Redesigning a nanobody against a SnoaL-like protein

The target is a SnoaL-like domain-containing protein from Pseudomonadota: MKLAKKSDAEILSIADPIMDNLMDASTAIDYERHVRDFTGRLKSVLSKERLEWICQDYQSTKGFFTKREFVAIFRRPESVAVVWKQGFSKQPGDFVAEMVLVQQDGKYLVDHVMIF

The starting nanobody, numbered sequentially along its chain, is: DVQLVESGGGLVNPGGSLRLSCAASGRPFSLYSFGWFRQAPGKEREFVVAITDEGRTLDAVSLEGRFTISRDNAKNTVYLQINSLRPEDTAVYYCASSAWFELRYLHLRSLFSYWGQGTLVTVSS

Predicted structure:
Amino acid sequence: MKLAKKSDAEILSIADPIMDNLMDASTAIDYERHVRDFTGRLKSVLSKERLEWICQDYQSTKGFFTKREFVAIFRRPESVAVVWKQGFSKQPGDFVAEMVLVQQDGKYLVDHVMIF
Amino acid sequence: DVQLVESGGGLVNPGGSLRLSCAASGRPFSLYSFGWFRQAPGKEREFVVAITDEGRTLDAVSLEGRFTISRDNAKNTVYLQINSLRPEDTAVYYCASSAWFELRYLHLRSLFSYWGQGTLVTVSS
């Protein structure tokens, strides 16, 4: 069944573990684990050096990830976007965490991920 | 940590030009994207221009191309060229740095982690 036809619960059962992994890998500044579920396109724009730099920057200024709370799913014919509310340990207020999932060759892959 | 120090602000006549500088120290300059923001009295800080680590630039459409950002990696310095100055350009101009690399997001204040103290530009009426 295509991603767009799945229920919110089914989509989250796929997206949450993927987001957990890439966020845990971000905290550890572990490039190989961070990009584990990325599409080839997304890997091509995020080098190890860029990831390390991004991670060092937010960790020094915003701290570490705290609570992540589901907000919404947006469905497209060939993809879904998932949005969460994300906190950081040193920064008050809420940030947007977003992910686009696609299905390629029977796998669920991340084509976009960002926190802002 | 990154430290950013703006300079070059001052009083200018309408229609004039001004070049602001932003000296960066700390972490490797070449890995950062940079932006210029400004804050007029009583207003929110607003995006002006940004430049990626690879030199691509984004500017606020409302400013009609009058603001040009550049960078000199050898001098660890970012520049803002302001042309055709208008009284509404009167503001404190802030240099900021970001670890983010994708140009289309560099208008977002939340992606800029380090900020200078600002330099005042006053355009006489």
């Amino acid at each position: 069944m295509k991603l767009a036809k799945k229920s919110d619960a089914e989509i989250l059962s796929i997206a949450d573990p993927i987001m957990d992994n890439l966020m845990d890998a971000s905290t550890a500044i572990d490039y190989e684990r961070h990009v584990r579920d990325f599409t080839g396109r997304l890997k091509s724009v995020l080098s190890k050096e860029r990831l390390e730099w991004i991670c060092q920057d937010y960790q020094s200024t915003k701290g570490f990830f705290t609570k992540r709370e589901f907000v919404a799913i947006f469905r497209r014919p060939e993809s879904v976007a998932v949005v969460w509310k994300q906190g950081f340990s040193k920064q008050p207020g809420d940030f947007v965490a977003e992910m686009v999932l696609v299905q390629q060759d029977g796998k669920y892959l991340v084509d976009h991920v960002m926190i802002f | 940590d990154v430290q950013l120090v703006e300079s070059g602000g001052g009083l200018v006549n309408p229609g004039g030009s001004l070049r602001l500088s932003c000296a960066a120290s700390g972490r490797p300059f070449s890995l950062y994207s940079f932006g210029w923001f400004r804050q007029a009295p009583g207003k929110e800080r607003e995006f002006v221009v940004a430049i990626t680590d690879e030199g691509r630039t984004l500017d606020a459409v409302s400013l009609e191309g009058r603001f040009t950002i550049s960078r000199d990696n050898a001098k660890n310095t970012v520049y803002l060229q302001i042309n055709s100055l208008r009284p509404e350009d009167t503001a404190v101009y802030y240099c900021a740095s970001s670890a983010w690399f994708e140009l289309r997001y560099l208008h977002l204040r939340s992606l800029f982690s380090y900020w200078g103290q600002g330099t005042l530009v006053t355009v006489s009426s």

All structures and outcomes here are computed predictions, untested at the bench.

The first variant replaces Y with W at binder position 32 and S with T at 113, and is predicted to perform worse than the starting design. Originally, Y32 in CDR1 rests against the target's W53, while S113 in CDR3 hydrogen-bonds to the target's D57 and touches T61. Both replacements add bulk, but the variant cannot be placed reliably, so the cause is unclear. The starting design remains the template, the best design so far, on which each variant is built.

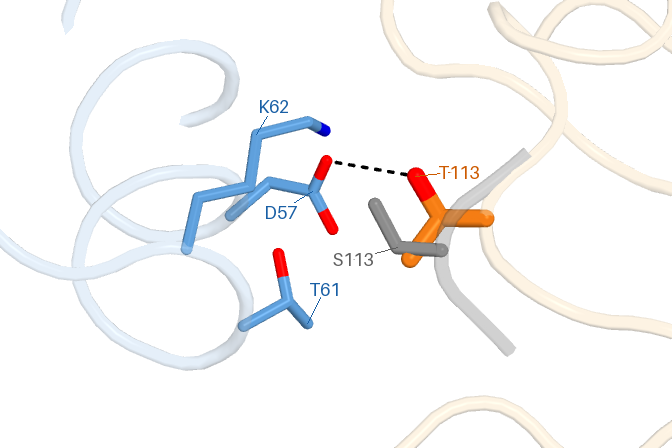
S to T at binder position 113 beside target D57, T61 and K62, with the old side chain gray, the new one orange and target residues blue. In every panel, a dashed line is a polar contact in that particular model; the discussion ignores those that don't recur across predictions.

After A to V at position 99 and S to L at 113, the binder is predicted to bind more loosely. Its small A99 fits against target W53, I54 and D57, where valine may be crowded, and leucine cannot make serine's hydrogen bond. No dependable complex emerges to tell these explanations apart.

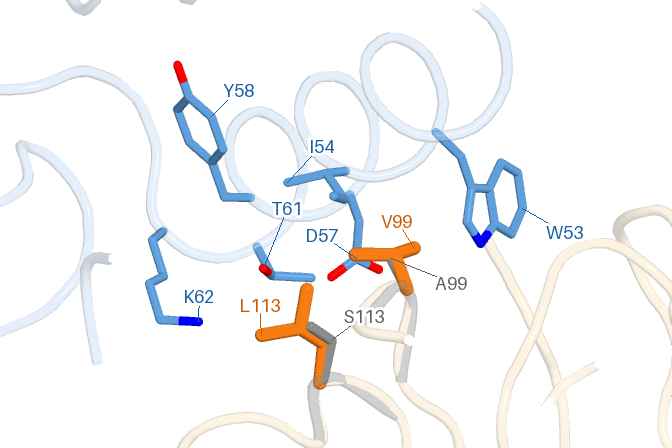
A to V at 99 and S to L at 113, laid onto the template's pose near target W53, I54, D57 and T61.

With E to K at position 54 and S to R at 113, the binder is expected to hold the target less firmly. Its E54, in CDR2, forms a salt bridge with target R50, which lysine would probably repel. Arginine at 113 could in principle pair with target D57, yet the variant finds no clear binding position.

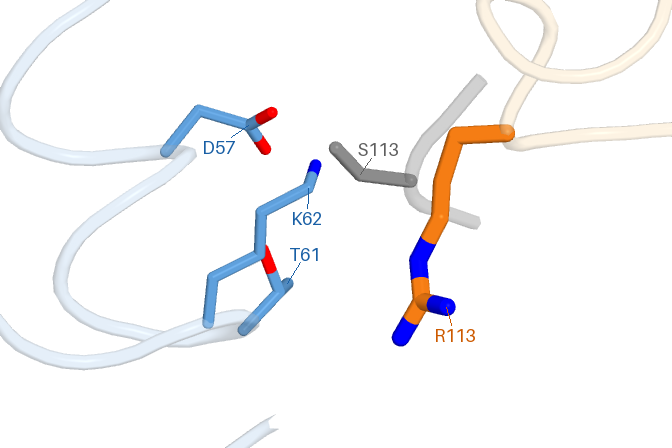
S to R at 113, with target D57, T61 and K62.

For the variant with L to R at position 31 and F to Y at 101, predicted affinity rises sharply. The binder's L31 only lies against target W53. R31 keeps that contact, hydrogen-bonds to the backbone of target E49, and bonds to W53 through its own backbone. The binder's Y101 keeps phenylalanine's packing on target L46, R50 and I54, though not V45. Elsewhere, binder S110 reaches target F95 and binder A99 loses target I54. The new hydrogen bonds may explain the gain, but neither replacement is tried alone. This variant becomes the template.

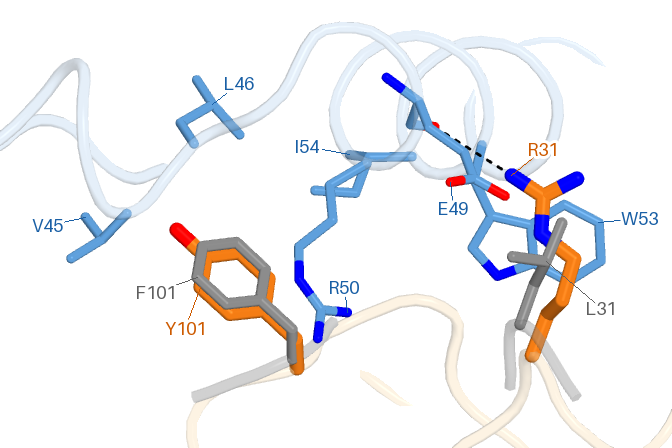
L to R at 31 and F to Y at 101, among target V45, L46, E49, R50, W53 and I54.

After A to M at position 99 and Y to Q at 101, the binder is predicted to show a large loss in affinity. Methionine needs much more room than alanine beside target W53 and D57, while glutamine lacks the ring that covers target L46, R50 and I54. Either might explain why the complex becomes uncertain.

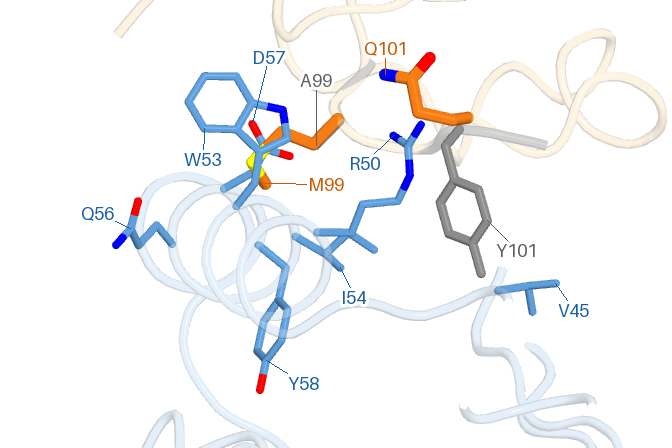
A to M at 99 and Y to Q at 101, overlaid on the template's pose near target R50, W53, I54 and D57.

The form with R to L at position 31 and W to F at 100 is predicted to perform far worse than the template, and has no reliable placement. Returning to leucine removes the side chain that bonds to the target's E49 backbone. The binder's W100 spans target I54 and M114, linking a helix to a strand, and phenylalanine may be too small for that job.

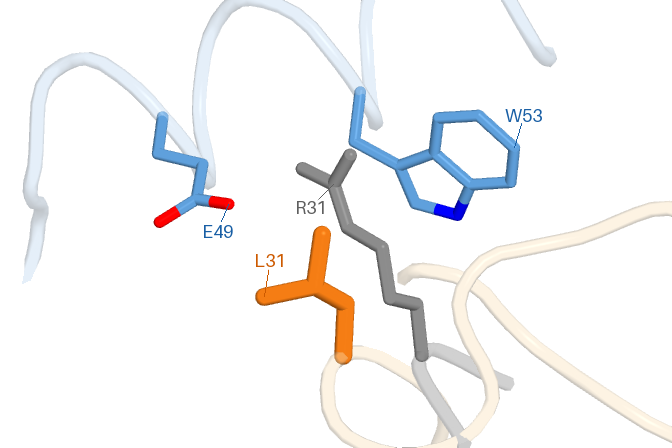
R to L at 31, with target E49 and W53.

After Y to Q at position 101 and S to R at 113, the binder is expected to bind much more loosely. It gives up both the ring against target L46, R50 and I54 and the small hydroxyl group beside target D57, and its position is left unresolved. Each replacement has already appeared in a weaker variant, though always with a partner.

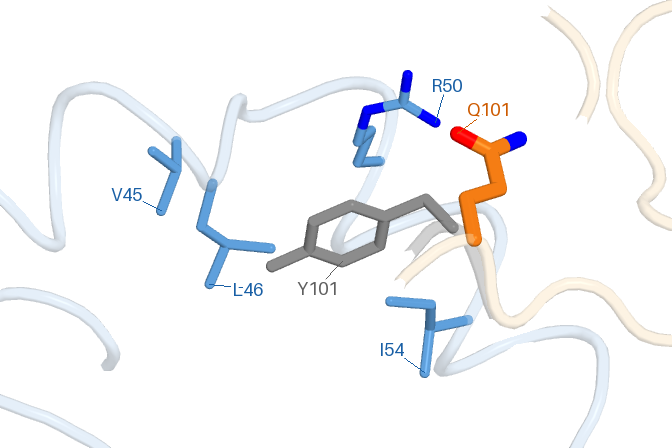
Y to Q at 101, set on the template's pose beside target V45, L46, R50 and I54.

With R to W at position 31 and E to I at 54, the binder is expected to hold the target far less firmly. Tryptophan might stack on target W53 but is unlikely to reproduce arginine's bond to the E49 backbone, and isoleucine cannot form a salt bridge with target R50. No convincing arrangement emerges, perhaps because grease is a poor substitute for these polar links.

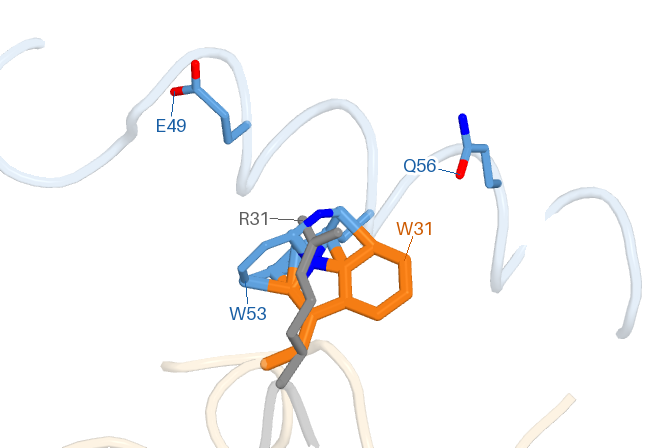
R to W at 31, with target E49, W53 and Q56.

For the variant with Y to D at position 101 and S to F at 110, predicted affinity falls steeply. Aspartate puts a charge where tyrosine meets the target's hydrophobic L46 and I54. The binder's S110 touches target F95 and bonds through its backbone to target K62, an arrangement a large ring could disturb. The new contacts cannot be established.

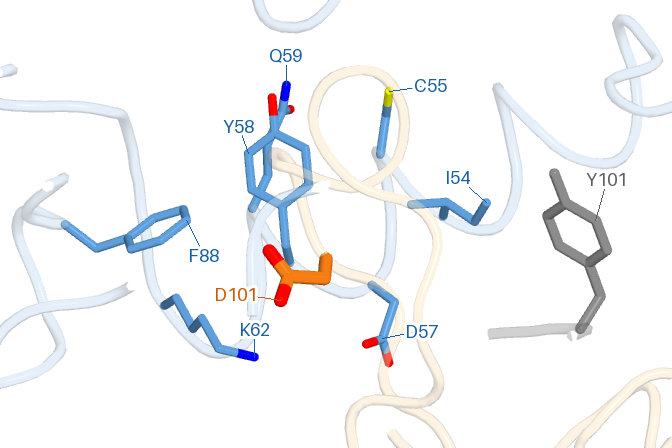
Y to D at 101, laid onto the template's pose, with target residues including I54, D57, Y58 and K62.

After Y to F at position 105 and S to Y at 110, the binder is expected to show a large drop in affinity, with no settled complex. Its Y105 lies on target H112 and M114, and phenylalanine keeps the ring but loses the hydroxyl. Both rings tried at 110 accompany large losses, suggesting limited room near target F95.

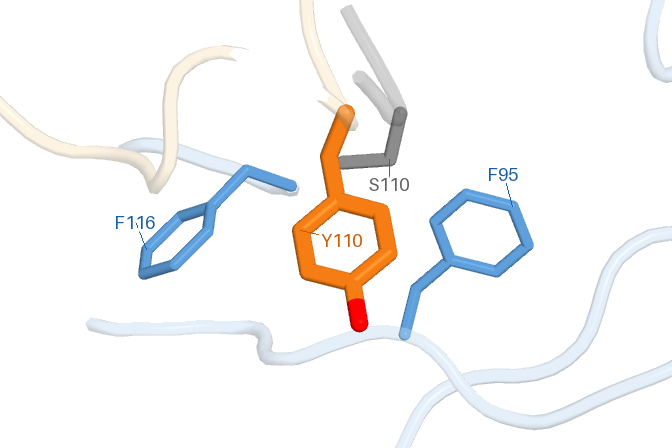
S to Y at 110, overlaid on the template's pose beside target F95 and F116.

The form with R to G at position 31 and S to W at 113 is predicted to perform far worse than the template. Glycine leaves no side chain to reach target E49 or cover W53, and tryptophan may overfill serine's place beside target D57 and T61. How this variant would sit is unclear.

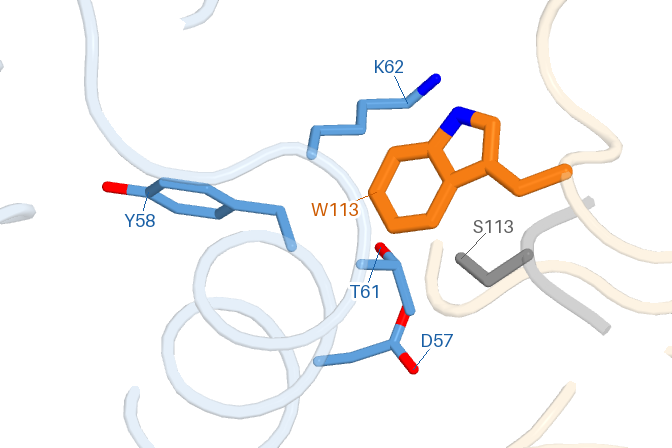
S to W at 113, with target D57, Y58, T61 and K62.

After R to D at position 104 and L to F at 111, the binder is predicted to bind far more loosely. Its R104 only grazes target H112, while its L111 nestles against target M114 and F116. Reversing a charge could unsettle CDR3, or the rigid ring could fit poorly against the target's strand, but the structure is too uncertain to decide.

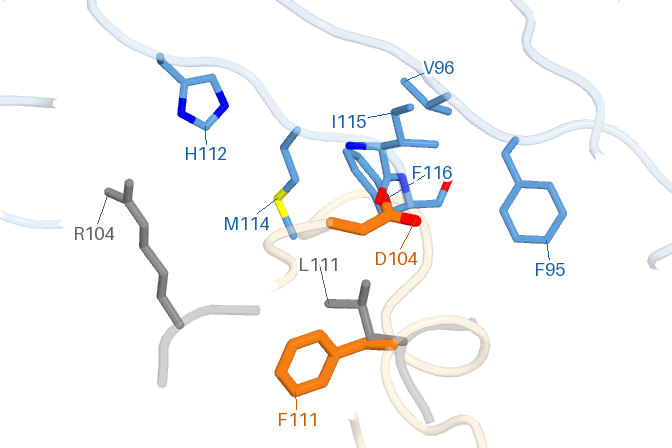
R to D at 104 and L to F at 111, set on the template's pose near target H112, M114 and F116.

With W to L at position 100 and Y to S at 114, the binder is expected to hold the target much less firmly. Both replacements remove rings, one from target I54 and M114, the other from target T61. The variant has no trustworthy placement, and lost packing is a plausible reason.

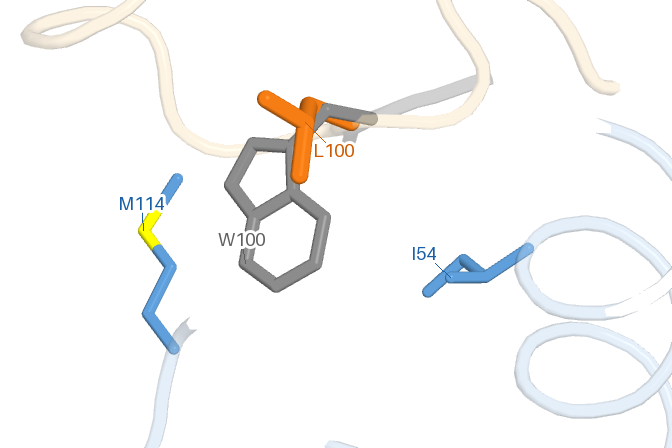
W to L at 100, with target I54 and M114.

For the variant with P to A at position 28 and Y to W at 32, predicted affinity rises. The binder's A28 touches target W53 as proline did, and its broader W32 now covers target D57 as well as W53, although binder Y105 loses its packing on target H112. The same tryptophan was in the weaker first variant, so the earlier threonine or the different background may have mattered there. Both replacements join the template.

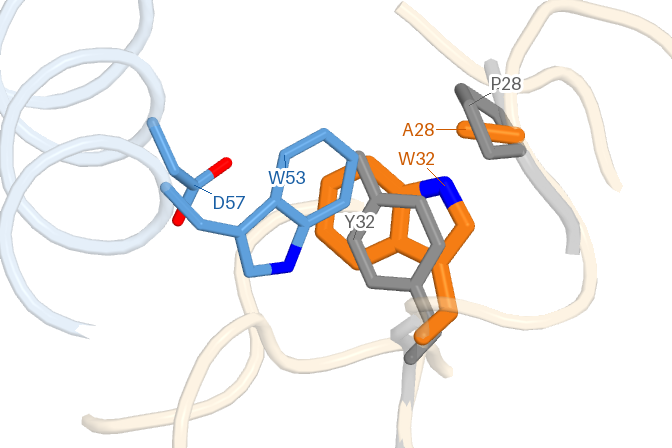
P to A at 28 and Y to W at 32, with target W53 and D57.

After L to Y at position 108 and S to T at 113, the binder is predicted to show a large loss in affinity. Its Y108 rests on target F116 as leucine did. Its T113 keeps the hydrogen bond to target D57 and the contact with T61, and adds packing on D57, while binder Y105 regains target H112. These contacts do not explain the loss.

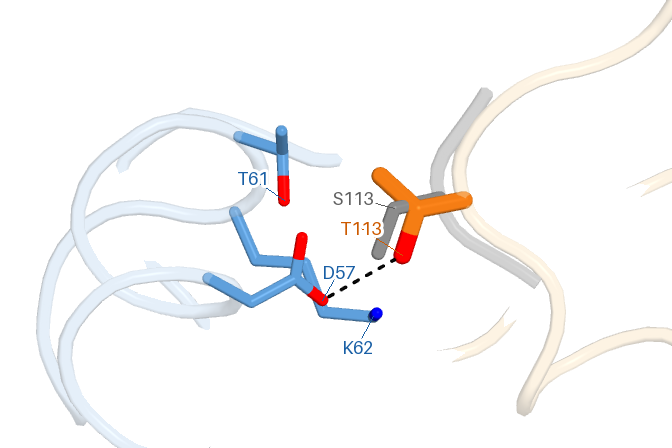
S to T at 113, alongside target D57, T61 and K62.

The form with T to N at position 52 and S to T at 113 is predicted to perform far worse than the template. Neither residue at binder position 52 makes lasting contact with the target. T113 behaves as before, and binder Y105 gains packing and a hydrogen bond with target H112, but binder Y114 leaves target T61. Threonine at 113 has now accompanied losses with three different partners, suggesting that even an extra methyl group is unwelcome.

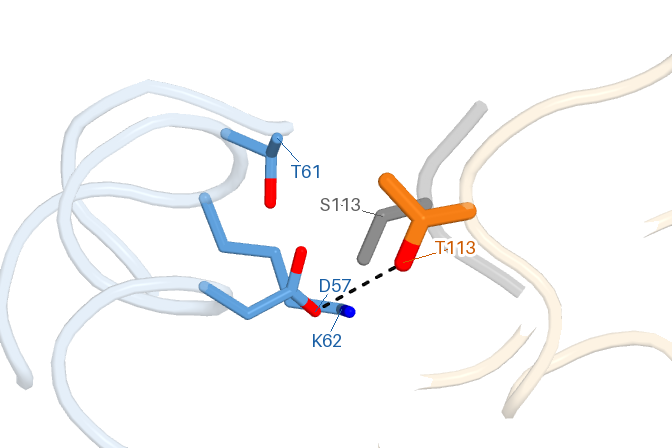
S to T at 113 in this variant, with target D57, T61 and K62.

After D to S at position 53 and L to K at 111, the binder is predicted to bind much more loosely. Serine gives up the salt bridge from binder D53 to target R50, and lysine brings a charge to the target's hydrophobic M114 and F116. Either could be costly, and no reliable complex emerges.

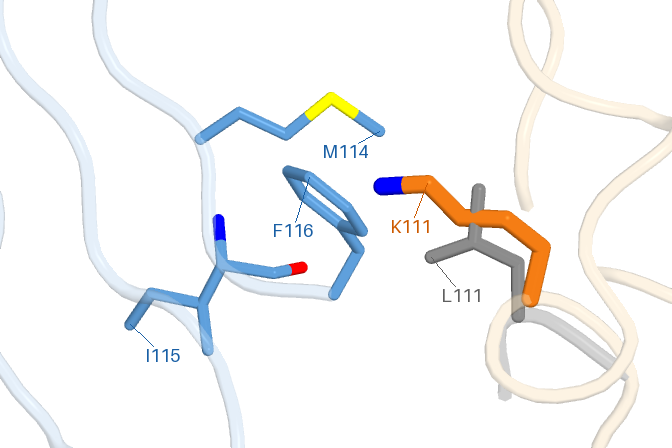
L to K at 111, laid onto the template's pose by target M114, I115 and F116.

With L to Y at position 108 and L to V at 111, the binder is expected to hold the target more firmly. Its Y108 keeps the contact with target F116, while the shorter V111 only brushes M114 and F116. Nearby, binder R104 gains a hydrogen bond to target H112, and binder Y105 bonds to target E98 and H112. Valine may let CDR3 settle differently against the strands. Y108 also appeared in a much weaker variant, which adds to the suspicion that T113 was the trouble there. Both replacements are kept.

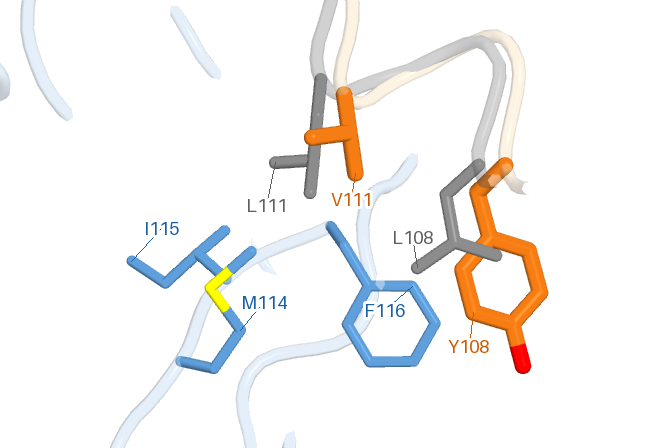
L to Y at 108 and L to V at 111, with target M114, I115 and F116.

This last variant is the best overall, with a confidently modelled interface and far better predicted binding than the start. It carries A28, R31, W32, Y101, Y108 and V111: DVQLVESGGGLVNPGGSLRLSCAASGRAFSRWSFGWFRQAPGKEREFVVAITDEGRTLDAVSLEGRFTISRDNAKNTVYLQINSLRPEDTAVYYCASSAWYELRYLHYRSVFSYWGQGTLVTVSS

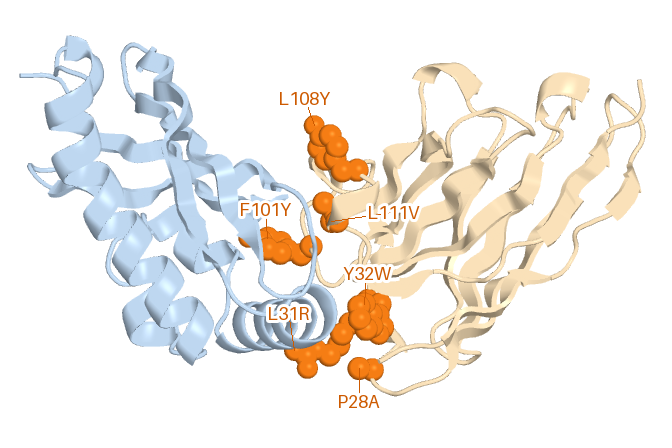
The final complex, with the target pale blue, the binder pale orange and side chains that differ from the start as orange spheres.

Since every replacement came in a pair, the preferences of single positions are inferences. On the target's helical face, the predictions favor surrounding W53 with binder A28, R31, W32 and a small A99, with the arginine also reaching the target's E49 backbone. They favor acids at binder 53 and 54 for target R50, an aromatic ring at binder 101 over target L46 and I54, and tryptophan at binder 100 between target I54 and M114. Target D57 and T61 are best met by serine at binder 113, with tyrosine at 114 also covering T61.

On the strands, the predictions favor binder R104 and Y105 for hydrogen bonds around target H112 and E98, tyrosine at binder 108 against target F116, serine at 110 and a modest hydrophobic residue at 111. They argue against enlarging binder positions 99, 110 or 113, shrinking the rings at 100 or 101, putting a ring or charge at 111, and giving up either acid that faces the target's R50.